Tuning a minibinder against a DUF4352 protein

The surface this binder covers lies on a DUF4352 domain-containing protein from Micromonosporaceae. It combines strands bearing both nonpolar and polar side chains with a loop rich in alanine and proline.

The target sequence is MRRTCLPLLLAVALTPLGGCTDPATPQAASEAAPTETAAPPIAVLWLGQQAAIDLWGNGQASVTVTAAVLSPPAAGRENLVVTVDIRLLKAGKPVTAGPENFIFRDTAQATHPAQVSAQVAAPQLTSTAFTTAGQASHGRVYFDVPTGTANGGHVQLVTGKLVHAMWQIGKQRPTG

The 74-residue binder starts as GLRPVSRNALRLGDNTYRVFANVPKDGDIEFIEFTITVPPDDDPNKVRLVKTTVKGVDFRVYVVKGKVLVYVED

All structures and binding outcomes here come from computation, and none has been measured. Each design alters the parent, meaning the best binder so far.

Can you say whether the binder attaches better after L10A? No, it is predicted to attach less well. Leucine on the binder's second strand rests against target W46, whereas alanine only grazes target Q168. The shorter side chain probably gives up useful nonpolar contact, and the parent stays.

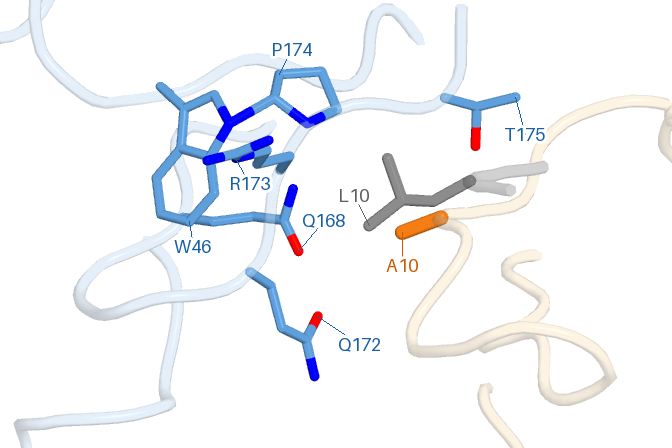
L10A near target W46 and Q168, with the old side chain gray, the new one orange and target residues blue. Throughout, dashed lines are the polar contacts of just the one model drawn; the text follows the consensus of the predictions, so the two can differ.

Is there any binding penalty from F20V+D28E? Yes, the model predicts one. On the third strand, F20 lies against target V44 and M166, while valine meets I42 and M166. On the fourth, glutamate keeps the salt bridge D28 makes to target K161 but loses its packing. The binder shifts, and its R18 gains a hydrogen bond to target Q168. Losing the large ring may be the cost, though the two substitutions cannot be separated. Neither is kept.

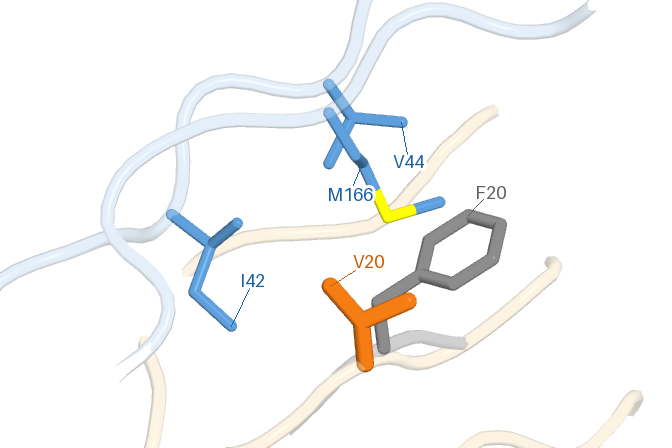
F20V with target I42, V44 and M166.

What happens to affinity when Y71E is introduced? Predicted affinity rises. Both tyrosine and glutamate on the seventh strand touch target P34, so that contact explains little. However, the binder repositions: its S6 now hydrogen-bonds to the backbone of target P40, and its R7 pairs backbone to backbone with target I42. This closer hold on the loop may account for the gain. Y71E joins the parent.

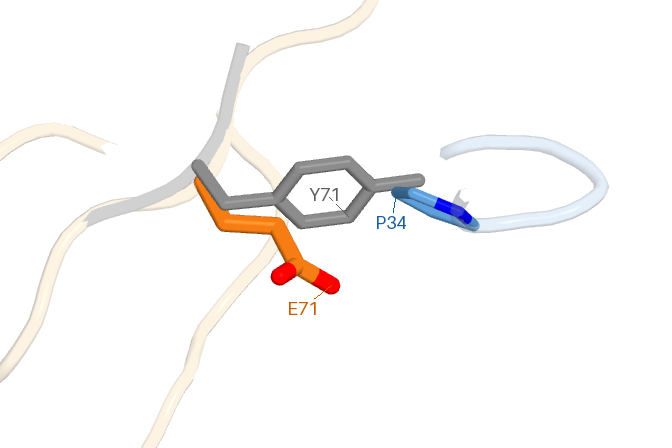
Y71E beside target P34, with the old binder laid onto the new pose.

Is R7H+D58N expected to increase affinity? Yes, an increase is expected. Histidine on the second strand keeps arginine's backbone hydrogen bond to target I42, and position 58 on the sixth has no lasting target contact in either form. The pose moves, and binder D28 stops packing against target K161. These contacts do not explain the gain or assign it to either substitution. Both are carried forward.

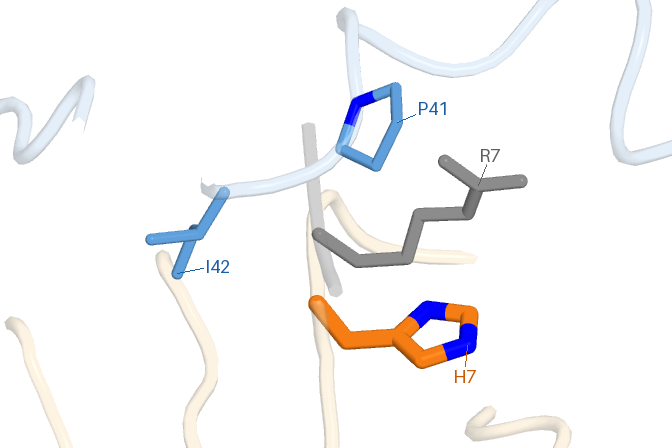
R7H with target P41 and I42.

Does the binder attach better after V47L? No, it is modelled to attach about as before. The valine, in a binder loop, has no consistent contact in this parent, and the longer leucine reaches target A33. That small contact apparently adds little, so the parent stands.

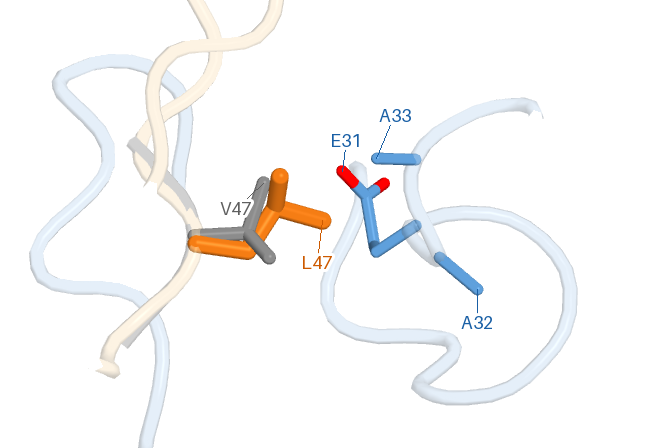
V47L near target E31, A32 and A33, with the old binder overlaid on the new pose.

Any penalty from H7Y+R11K? None is predicted, and no bonus either. Tyrosine preserves the backbone bond to target I42, which makes sense for a bond that uses no side chain. Further along the strand, lysine brushes target P174 where arginine had no regular partner. Among other shifts, binder L69 meets target E36 and S6 loses its bond to target P40. The pair is not kept.

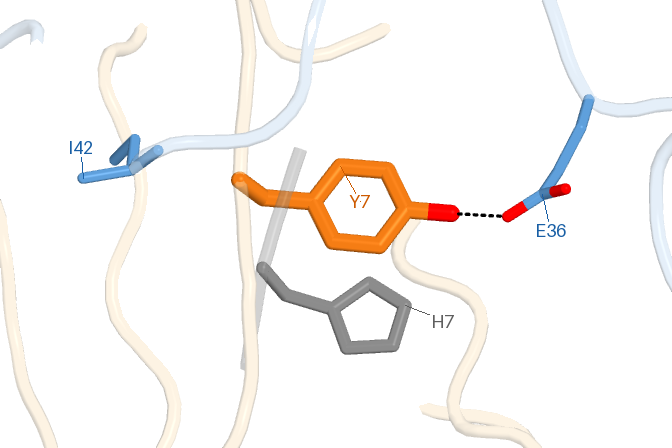
H7Y with target E36 and I42.

How does affinity respond to R18A+A21M? It falls in the prediction. On the third strand, alanine loses R18's faint contact with target Q109, while methionine, like A21, only skims target I42. More telling may be the shift along the loop: binder H7 loses its backbone bond to I42, N8 stops packing there, and S6 trades target P40 for A39. A new bond from binder E33 to target Q109 evidently does not compensate. Either substitution could be responsible, and both are dropped.

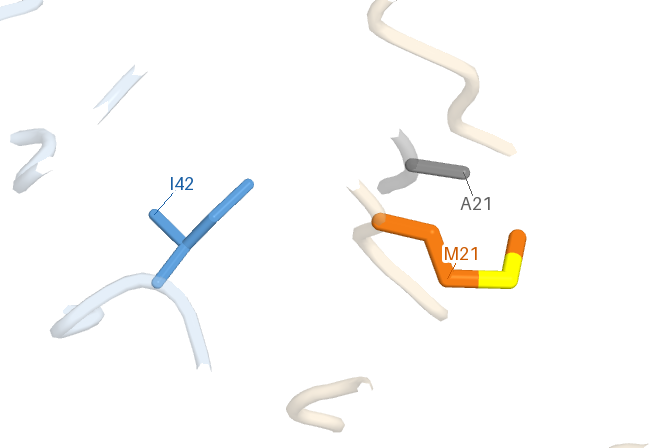
A21M beside target I42.

Should we expect higher affinity from R18L+E33F? No, a large decrease is expected. Leucine also loses the light touch on target Q109. Phenylalanine on the fourth strand still lies against Q109, but cannot replace E33's hydrogen bond to target H154. A polar patch plausibly suits glutamate better than a nonpolar ring. Yet both designs that remove R18 fare worse, so E33F cannot take the blame alone. The parent is unchanged.

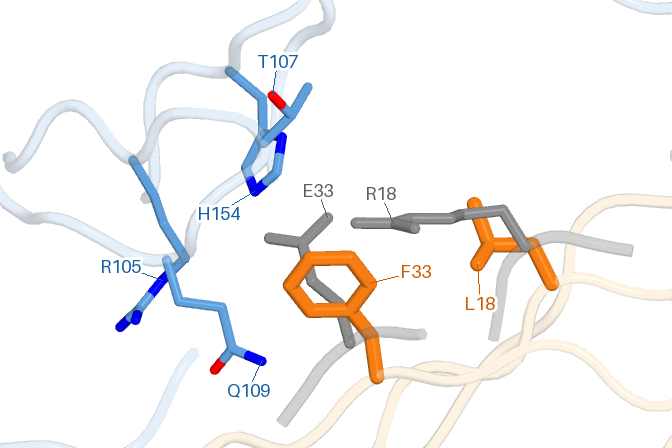
R18L+E33F with target R105, T107, Q109 and H154.

Can you tell whether R11Y improves attachment? It does not, and predicted binding is much the same. Neither arginine nor tyrosine at this second-strand position holds on to the target, so the ring appears to have nothing to work with. R11 stays.

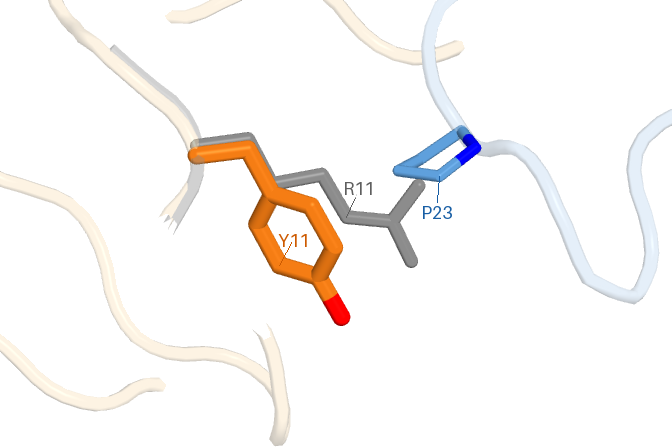
R11Y and target P23, with the old binder laid onto the new pose.

Does N8W carry a binding penalty? Yes, a large one is predicted. N8, on the second strand, nestles against target I42 and V44 and hydrogen-bonds to the I42 backbone. Tryptophan touches both residues and adds P41, but the hydrogen bond disappears and the binder moves. A compact amide that can satisfy the loop's backbone seems worth more than extra nonpolar surface. The parent keeps N8.

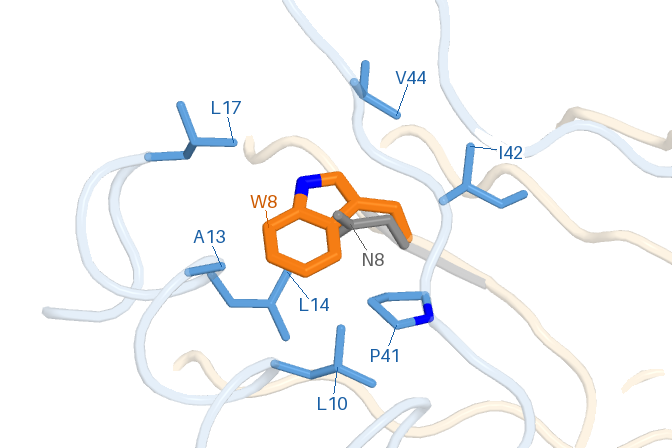
N8W with target P41, I42 and V44 among the residues drawn, and the old binder overlaid on the new pose.

What does L69Y do to affinity? Computed affinity holds steady. Leucine on the seventh strand has no stable contact, while tyrosine leans on target P34, and binder V47 reaches target A32. Rings often pack well against proline, but this one brings no clear benefit and is not adopted.

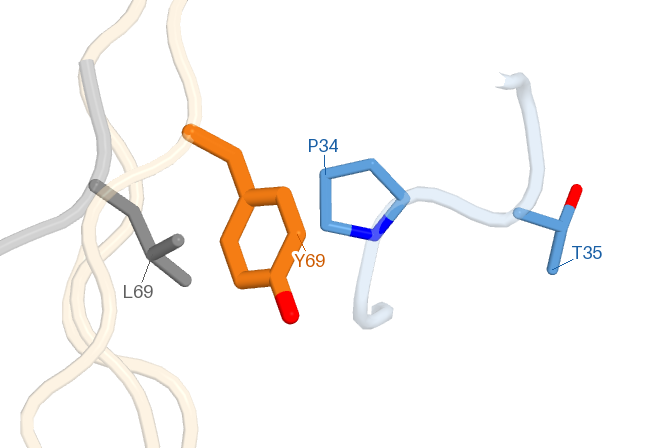
L69Y beside target P34 and T35.

Is R60Y expected to strengthen binding? No, little change is expected. This sixth-strand position makes no sustained contact as arginine or tyrosine, which probably explains why exchanging a charge for a ring is tolerated. The parent remains.

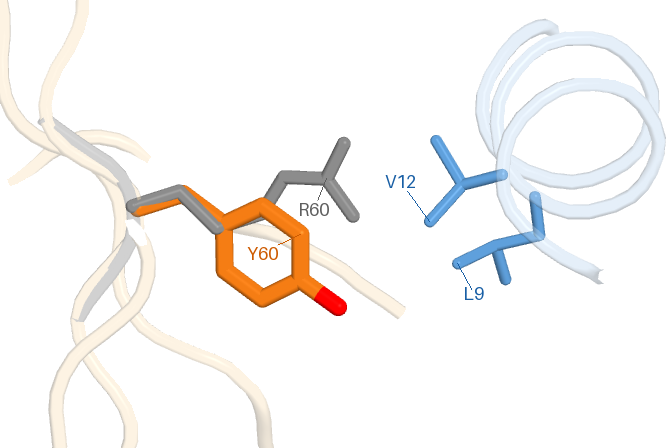
R60Y with target L9 and V12, the old binder superimposed on the new pose.

After L49F, does the binder hold the target better? No, about as before, by prediction. Phenylalanine on the fifth strand lies along target Q27, A28 and A29, where leucine had no dependable contact. This stretch may be too flexible to reward packing, and L49 stays.

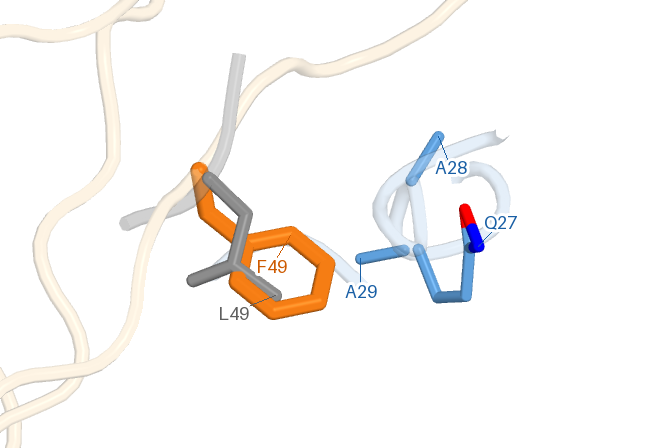
L49F with target Q27, A28 and A29, the old binder laid onto the new pose.

Any cost to binding from Y62M? The model shows neither cost nor benefit. Y62, on the sixth strand, touched target P34 in the starting design but has no firm contact in this parent, and methionine makes none either. The substitution is set aside.

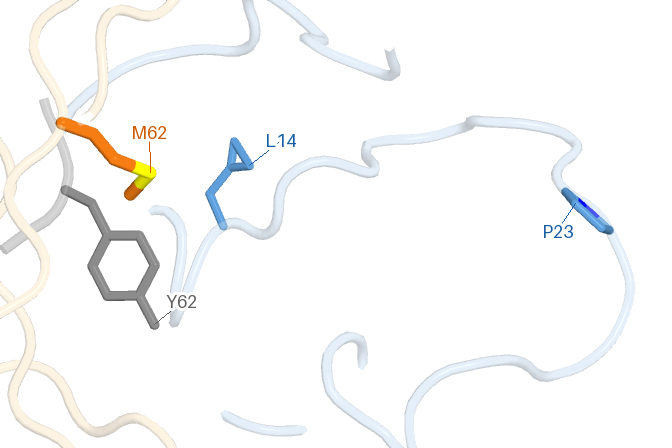
Y62M with target L14 and P23.

Where does affinity go with R11L? It is predicted to stay level. Leucine, like arginine, finds no lasting partner, suggesting that position 11 is largely indifferent to side-chain chemistry. The parent is retained.

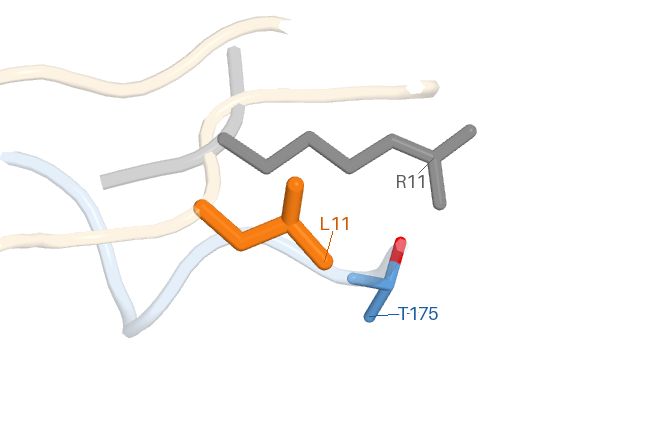
R11L and target T175.

Is N45H+K46Q expected to raise affinity? No, it should stay about the same in the model. Both positions sit in a binder loop, without persistent target contacts before or after. Binder D28 regains its packing on target K161, but that also happens in several neutral and poorer designs, so it is no sign of improvement. Neither substitution is kept.

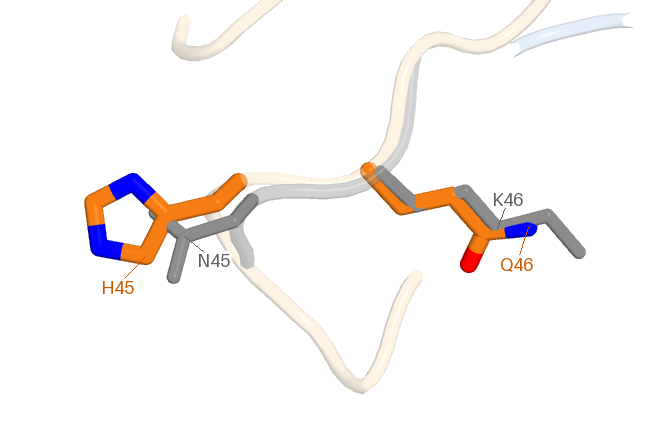
N45H+K46Q with the old binder laid onto the new pose and no target residue close enough to draw.

The best design is R7H+D58N+Y71E, with a confidently modelled interface and far better predicted binding than the start. Its sequence is GLRPVSHNALRLGDNTYRVFANVPKDGDIEFIEFTITVPPDDDPNKVRLVKTTVKGVNFRVYVVKGKVLVEVED

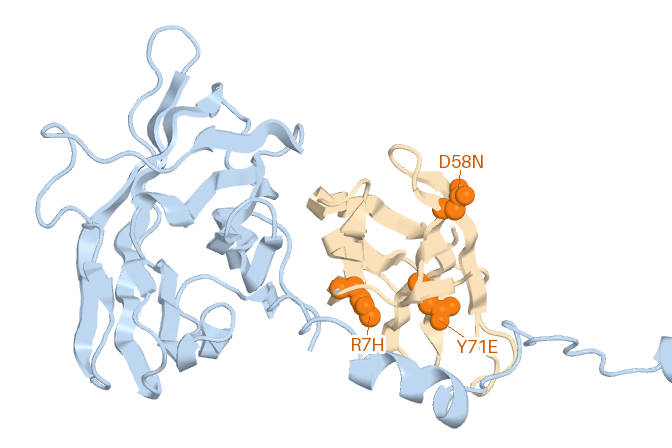
The final complex, with the target pale blue, the binder pale orange and the side chains that differ from the start as orange spheres.

For this target, the predictions favor a binder that hydrogen-bonds to the backbone of the loop at P40 and I42. Binder S6, H7 and N8 do this. Position 7 bonds through its own backbone and accepts several side chains, while position 8 does much better with asparagine than with tryptophan.

Beside the loop, the predictions favor substantial nonpolar side chains: binder L10 against target V44 and Q168, F20 against V44 and M166, and F31 against I42, R105, V163 and M166. Binder I29 covers target K161 and L162, and N22 bonds to the backbone of target V163. Acids complete the modelled interface, with binder D28 pairing with target K161 and E33 with H154. Positions 22, 29 and 31 are never varied, and 20, 28 and 33 change only in pairs, so their individual importance is inferred.

The predictions also favor glutamate over tyrosine at binder position 71, and keeping R7H and D58N together. They argue against shrinking L10 or putting tryptophan at position 8, and suggest caution in removing F20, R18 or E33. Extra packing on target residues 27 to 34 brings no clear predicted gain.